Client: How does a helical binder cover a site where exposed aromatic and aliphatic groups lie among charged side chains, without burying a charge unpaired? The target is a nonstructural protein from Microvirus sp.

Target sequence: MKLKLFVVYDAKTESYGVPFFRDFTANAIREWAEVASNKSDKQNQIAKFPADFNLFEIGSFEQATGSLEIYEAKYSLGLASEHVKQDLVPQN

Starting binder: NRKKEFRDALFDILKELVDFVKKNLKDDEEPLIDKVKKLADSVEKADSSDEFRSVMFEILDFIEELFERTDSYDAHEFLDDIVRKLIKIRNAIN

Predicted complex (target, then binder):
Amino acid sequence: MKLKLFVVYDAKTESYGVPFFRDFTANAIREWAEVASNKSDKQNQIAKFPADFNLFEIGSFEQATGSLEIYEAKYSLGLASEHVKQDLVPQN
Amino acid sequence: NRKKEFRDALFDILKELVDFVKKNLKDDEEPLIDKVKKLADSVEKADSSDEFRSVMFEILDFIEELFERTDSYDAHEFLDDIVRKLIKIRNAIN
């Protein structure tokens, strides 16, 4: 079973956050959309400035062998702003 | 023709989802195939970059439903490969 490895790029700080694993790319995308859409959390910088944050898949971890693969190029899953649903309830 | 390429790629994804439903979700086949037909109409009608992106959100929502209806690792891996293809198409739109 391969776990997928992800990072978030913050364009304001020009840096990446702490990497994290998910079982599937789809799980990371669903979580990304939820974070991007949760404007009720005033501490959520991603929802506040969704065009500043980009989600990348950067590798995989094979549980059967313990092998970690890092991709030659980061695979963009998109800016948080690309994952915000249009018919949001106003929160701010 | 860039729009034709996007439509063709999205139609190919929808064909894969039809095959998936027929193989893995036969008891619910008819209503799920009806959802795919509605998605196909949306793909045919999409013309702007925003409309293509909107259709891809709809397809992602449908794929999430298929994840919820299946428990097999092989089924989930197949769906995840489709998600990755769909994201590649979206990235090419801009």

Consultant: All structures here are predicted, and every verdict on binding is computed from them rather than measured. The binder uses helices 3 and 4. On helix 4, Asp80 pairs with target Lys4 and hydrogen-bonds to the backbone of target Thr25 and Ala26, Arg84 pairs with target Glu57, and Ile87 rests against target Ile29 and Leu77. Helix 3 reaches target Phe24, Arg30, His83 and Lys85.

Client: What happens if the binder takes Tyr73 to Leu, Val83 to Tyr and Arg84 to Trp?

Consultant: That candidate is predicted to bind far worse. Originally, these helix 4 residues touch target Met1, Phe24, Ala26 and Tyr75, and supply the salt bridge to target Glu57. No reliable binding arrangement emerges afterward. Two large rings may crowd the interface, but no single swap can be blamed.

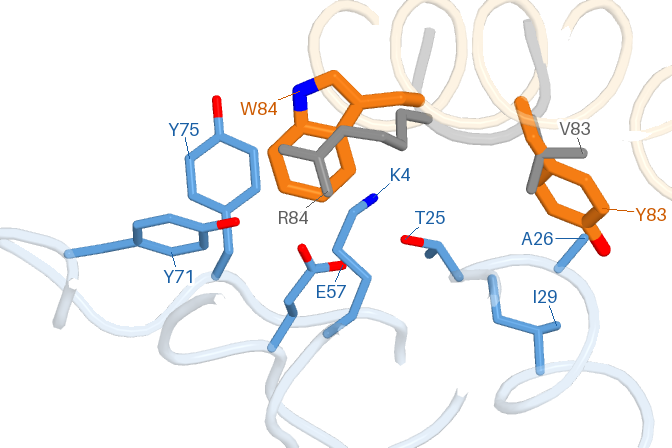
Arg84 to Trp and Val83 to Tyr near target Ala26, Glu57 and Tyr75, with old side chains gray, new ones orange and target residues blue. Here and below, any dashes link polar atoms that lie close in one sampled model; the text goes by what most predictions agree on, which may be fewer bonds.

Client: And Asp61 to Tyr, Glu77 to Trp and Asp80 to Trp?

Consultant: The modelled interface deteriorates, and the binder sits differently. Position 80 gives up its salt bridge and hydrogen bonds to lie against target Glu57, Tyr75 and Leu77. Trp77 also meets target Tyr75, while position 61 leaves target Lys85 for Phe24, Ala26 and Asn27. The new packing apparently cannot replace the lost polar contacts.

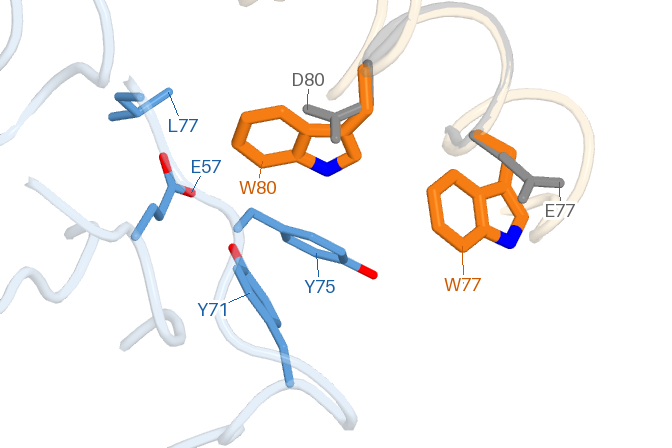
Asp80 to Trp and Glu77 to Trp near target Glu57, Tyr75 and Leu77, with the old binder superimposed on the new pose.

Client: What about Phe57 to Leu, His76 to Tyr and Arg84 to Trp?

Consultant: The calculation disfavors it. Leu57 loses hold of target His83, while Tyr76 stays on target Phe24. Trp84 lies against target Glu57, Tyr71 and Tyr75 but cannot form arginine's salt bridge. Binder Lys88 and Arg90 also lose hydrogen bonds, so the cost may be spread out.

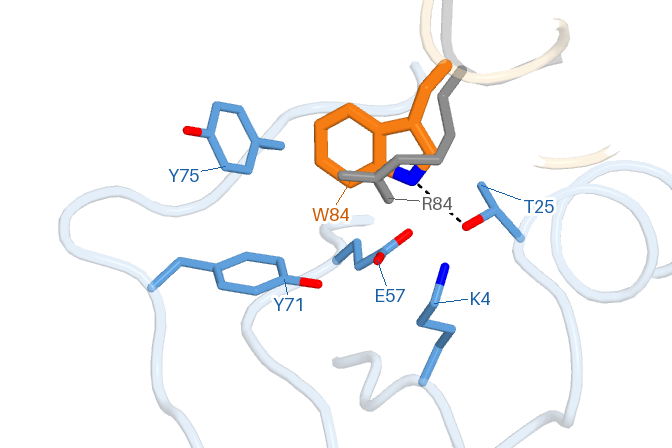
Arg84 to Trp beside target Thr25, Glu57, Tyr71 and Tyr75.

Client: How does Glu64 to Leu fare alone?

Consultant: Predicted binding is about the same. This helix 3 position exchanges its salt bridge with target Arg30 for contact with target Ala26, still touching the arginine. The charge pair seems dispensable.

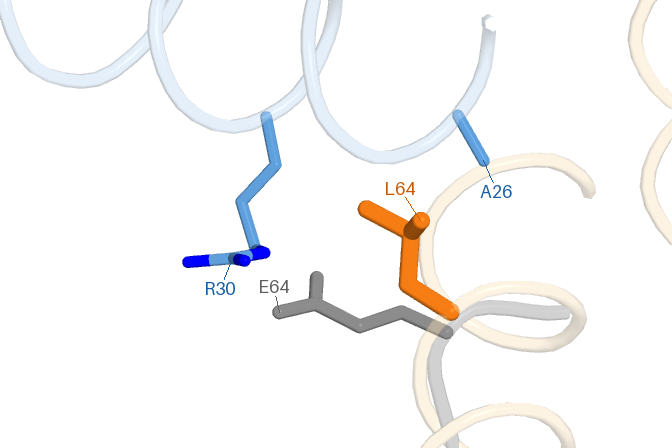
Glu64 to Leu beside target Ala26 and Arg30.

Client: And Phe57 to His, Glu68 to Asp and Tyr73 to Asn?

Consultant: The calculation is indifferent, so the starting design remains the current lead. His57 only grazes target His83, and Asn73 largely withdraws from target Met1 and Phe24. Asp68 gains a salt bridge to target Arg30, which may offset the reduced packing.

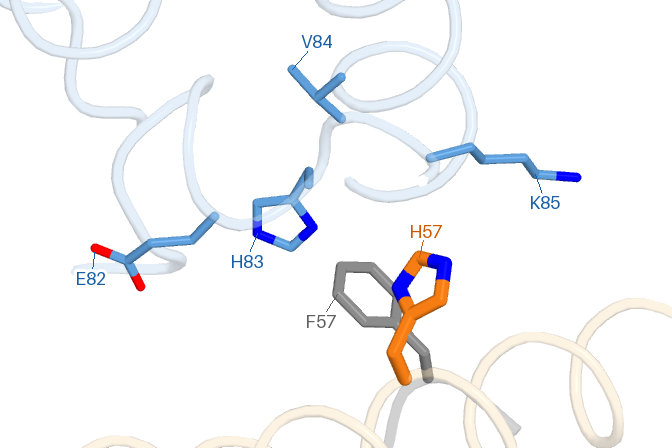
Phe57 to His near target Glu82, His83 and Lys85.

Client: What does His76 to Lys do?

Consultant: It is predicted to bind better and becomes the current lead. Lysine on helix 4 lies against target Phe24, as histidine did. Neighboring binder Glu77 now touches that ring too and pairs with target Lys4, although Arg90 loses its bridge to target Glu82. A flexible chain with a positive tip may suit an aromatic surface, but that is an inference.

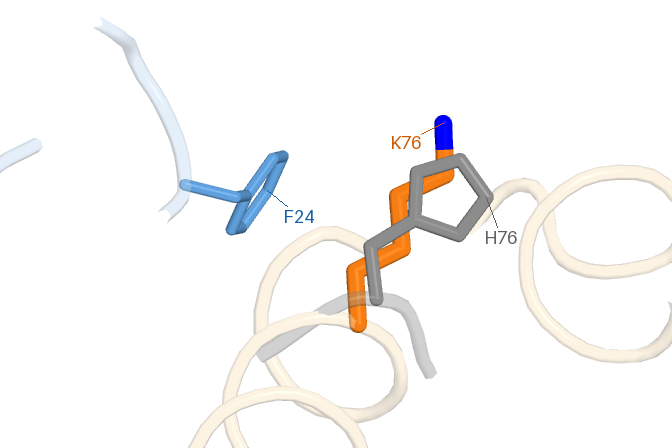
His76 to Lys beside target Phe24.

Client: With Lys76 kept, what about Glu68 to Asp, Glu77 to Met and Arg84 to Lys?

Consultant: The modelled interface holds about level. Lys84 preserves arginine's pairing with target Glu57 and its contact with target Tyr75. Met77 stays on target Phe24 without the bridge to target Lys4, while Asp68 adds one to target Arg30.

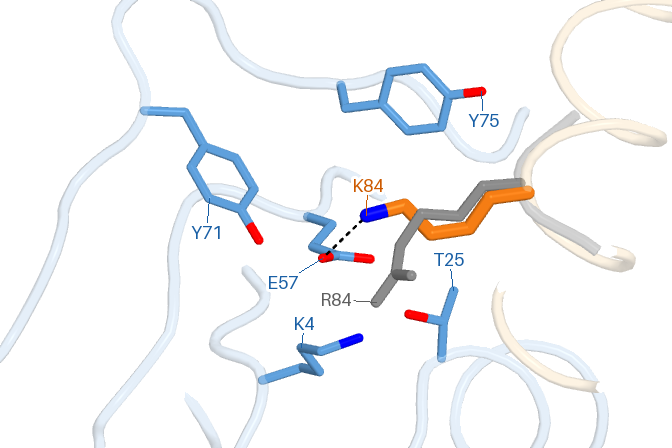
Arg84 to Lys among target Lys4, Thr25, Glu57 and Tyr75.

Client: And Arg53 to Tyr, Glu64 to Thr, Glu77 to Arg and Lys88 to Glu?

Consultant: Together they are computed to be unfavorable. Thr64 cannot keep the salt bridge to target Arg30. Arg77 reaches the backbone of target Lys2 and Asp23 but puts a positive charge near target Lys4. Glu88 engages target Tyr75 more closely, and position 53 still has no lasting partner. These contacts do not single out a cause.

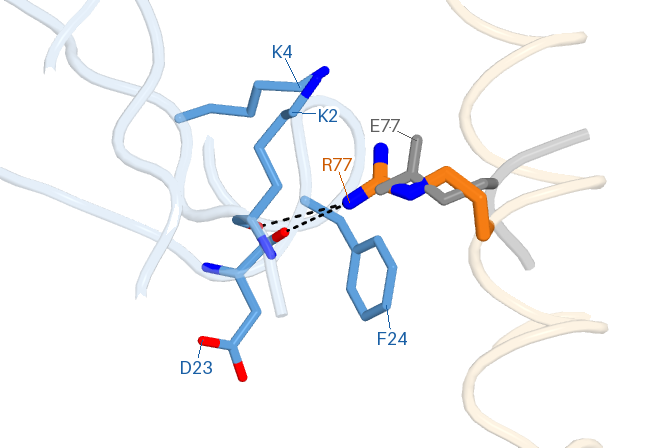
Glu77 to Arg near target Lys2, Lys4, Asp23 and Phe24.

Client: What follows from Tyr73 to Phe, Asp80 to Ser, Arg84 to Phe and Arg90 to His?

Consultant: This candidate is predicted to bind far worse, and its placement is too uncertain to describe. It removes the hydroxyl at position 73, which probably makes the bond to target Lys2, and the charges pairing with target Lys4 and Glu57. It also shortens the side chain bonding to target Leu77, Glu82 and His83. Losing these together plausibly leaves little to orient helix 4.

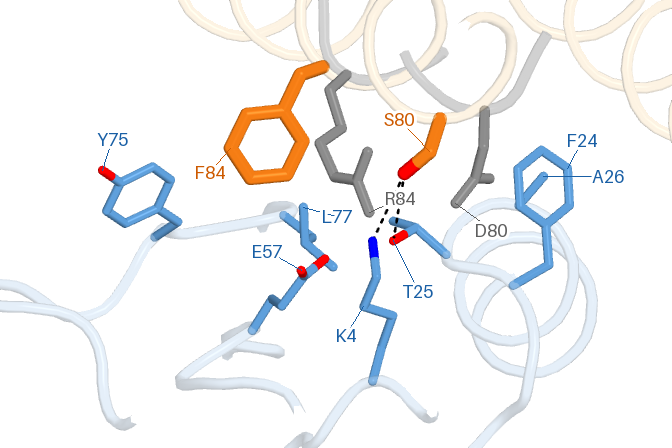
Asp80 to Ser and Arg84 to Phe near target Lys4, Thr25, Ala26 and Glu57.

Client: How about Glu77 to Leu, Ile87 to His and Arg90 to Lys?

Consultant: The modelled interface deteriorates. His87 still meets target Ile29 and Leu77, but a polar ring probably suits those aliphatic groups less well. Lys90 replaces arginine's hydrogen bonds with a salt bridge to target Glu82. Leu77 stays on target Phe24 and cannot pair with target Lys4.

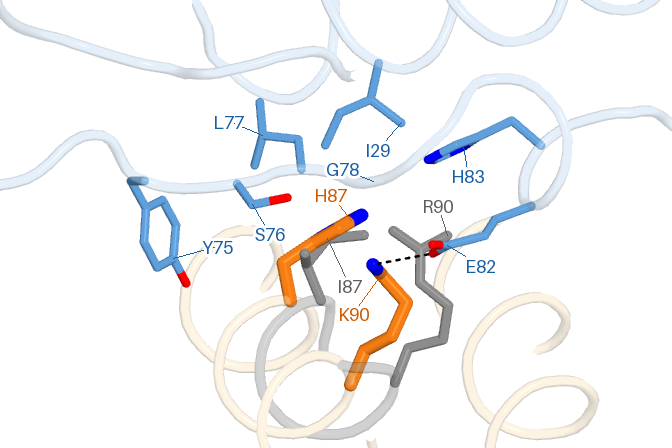
Ile87 to His and Arg90 to Lys near target Ile29, Leu77, Glu82 and His83.

Client: And Glu64 to Gln alone?

Consultant: It is computed to be roughly neutral. The amide leaves target Arg30 and hydrogen-bonds to the backbone of target Ala26, again suggesting that position 64 needs no charge.

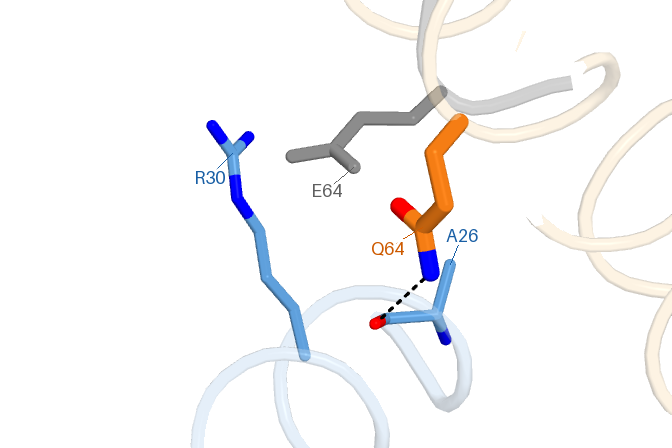
Glu64 to Gln beside target Ala26 and Arg30.

Client: What about Phe57 to Leu, Glu64 to Leu and Lys76 to Phe?

Consultant: The candidate is disfavored by the calculation. Leu57 merely brushes target His83, where the ring had rested. Phe76 keeps contact with target Phe24, but binder Glu77 loses both that ring and target Lys4. Leu64 drops the bridge to target Arg30, which was harmless earlier, so suspicion falls on the other two swaps.

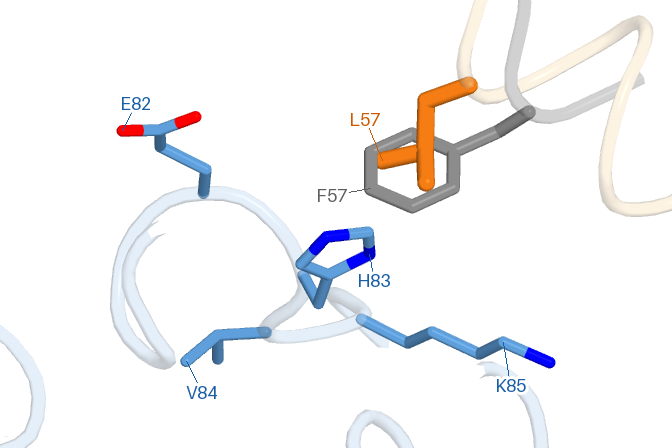
Phe57 to Leu near target Glu82, His83 and Lys85.

Client: What does Glu77 to Arg do by itself?

Consultant: Predicted binding hardly moves. Hydrogen bonds to the backbone of target Lys2 and Asp23 may compensate for turning attraction to target Lys4 into repulsion. This swap alone therefore does not explain the earlier loss, and the Glu77 salt bridge looks optional.

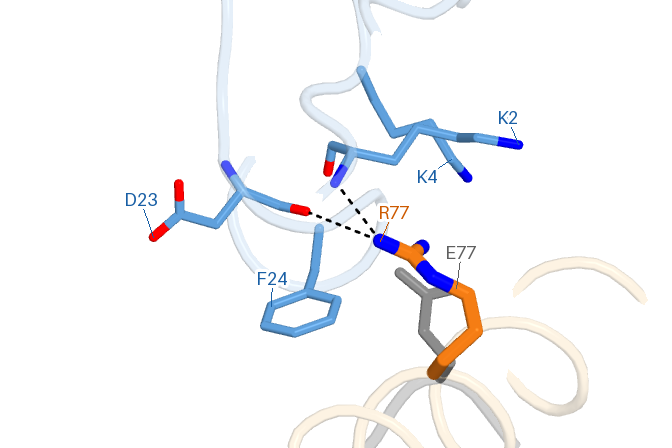
Glu77 to Arg with target Lys2, Lys4, Asp23 and Phe24.

Client: And Glu58 to Gly?

Consultant: The calculation shows no clear preference. Neither residue at this helix 3 position holds on to the target. Nearby contacts rearrange, with binder Arg53 reaching the backbone of target Ser81, and the current lead still carries only Lys76 as a change.

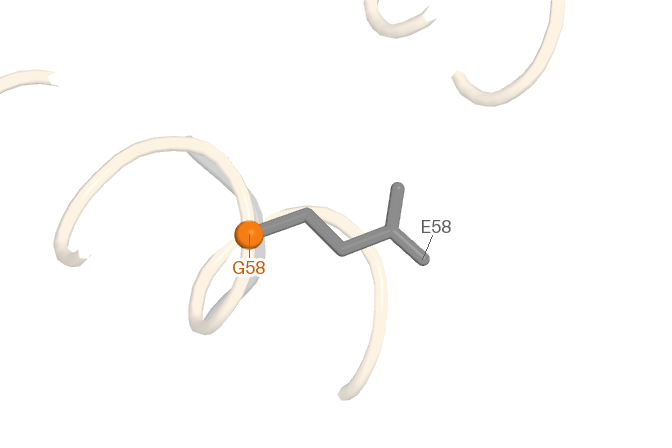
Glu58 to Gly, with no target residue close enough to draw.

Client: What happens with Val83 to Ile, Arg84 to Met and Ile89 to Val?

Consultant: The modelled interface improves, and all three join the current lead. Met84 keeps contact with target Tyr75, shedding both the bridge to target Glu57 and the like charge near target Lys4. Ile83 offers a larger aliphatic group to target Ala26, and binder Leu60 now reaches target Ile29. Position 89 remains outside the interface. Closer nonpolar packing is a plausible reason, though no swap is isolated.

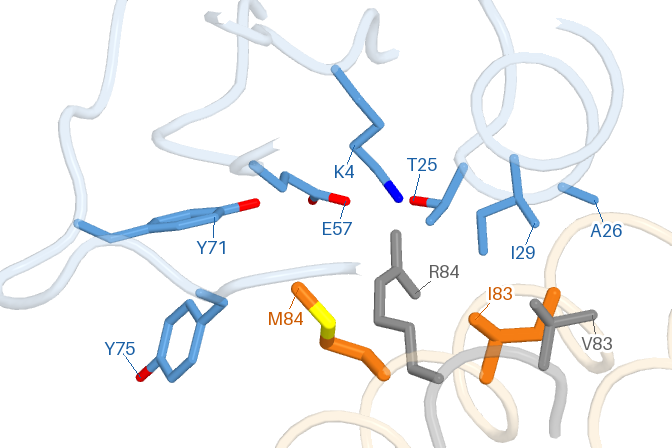
Arg84 to Met and Val83 to Ile near target Lys4, Ala26, Glu57 and Tyr75.

Client: And Val18 to Ala, Glu44 to Lys, Arg53 to Tyr and Met56 to Gly?

Consultant: This set is favored by the calculation and is carried forward. Unlike the arginine, Tyr53 leans on target Glu82 and hydrogen-bonds to it, while Ile83 gains contact with target Thr25. Positions 18, 44 and 56, on helices 1, 2 and 3, have no lasting target partner before or after. Tyr53 made no such contact in an earlier candidate, so its surroundings, perhaps Gly56, seem to matter.

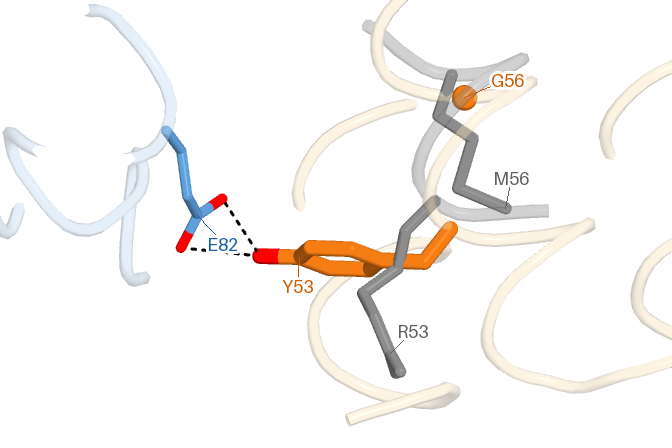
Arg53 to Tyr and Met56 to Gly with target Glu82.

Client: What about Tyr53 to Met, Phe57 to Tyr, Tyr73 to Glu and Asn91 to Leu?

Consultant: It is predicted to bind worse. Met53 loses target Glu82, although Tyr57 picks up a hydrogen bond to it. Glu73 scarcely reaches target Phe24, and Leu91 trades a bond to the backbone of target Ser76 for contact with target Tyr75. The gains apparently fall short of the losses.

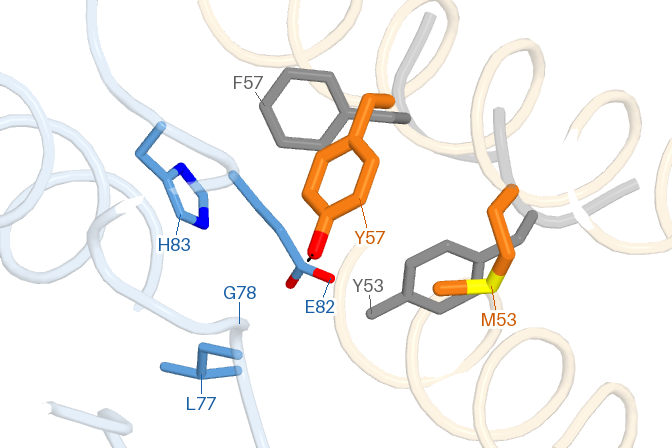
Phe57 to Tyr and Tyr53 to Met near target Leu77, Glu82 and His83.

Client: Which design comes out best overall?

Consultant: The one carrying Ala18, Lys44, Tyr53, Gly56, Lys76, Ile83, Met84 and Val89. It is predicted to bind far better than the start, with a confidently modelled interface.

Its sequence is: NRKKEFRDALFDILKELADFVKKNLKDDEEPLIDKVKKLADSVKKADSSDEFYSVGFEILDFIEELFERTDSYDAKEFLDDIIMKLIKVRNAIN

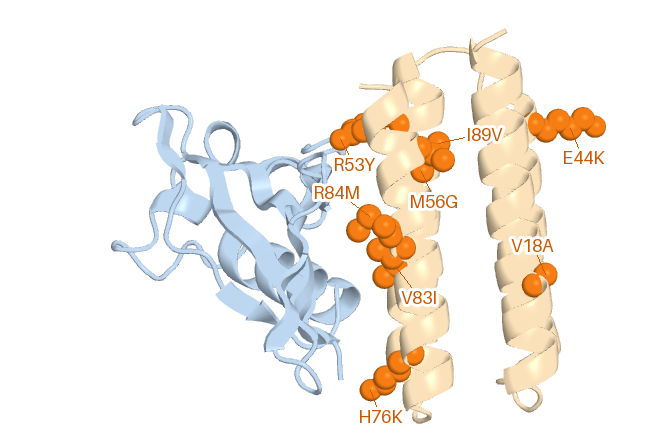
The final complex, with the target pale blue, the binder pale orange and side chains that differ from the start as orange spheres.

Client: So what does this target want from a binder?

Consultant: The predictions favor a nonpolar strip on helix 4 beside a polar anchor. Ile83, Met84 and Ile87 cover target Thr25, Ala26, Tyr75 and Leu77, while the small carboxylate of Asp80 holds target Lys4 and the backbone of target Thr25 and Ala26. Phe67, Tyr73 and Lys76 surround target Phe24, with Lys76 the only gain shown by a lone swap. At the other end, aromatic Tyr53 and Phe57, together with Arg90, cover the patch around target Glu82 and His83, and the amide of Asn91 bonds to target Ser76.

Binder positions 64 and 77 tolerate losing their salt bridges. The calculation disfavors candidates that replace Asp80, put an aromatic ring at 84, shrink Phe57 to leucine, or combine histidine at 87 with lysine at 90. Each of those warnings comes from grouped swaps, so none is established for one residue alone.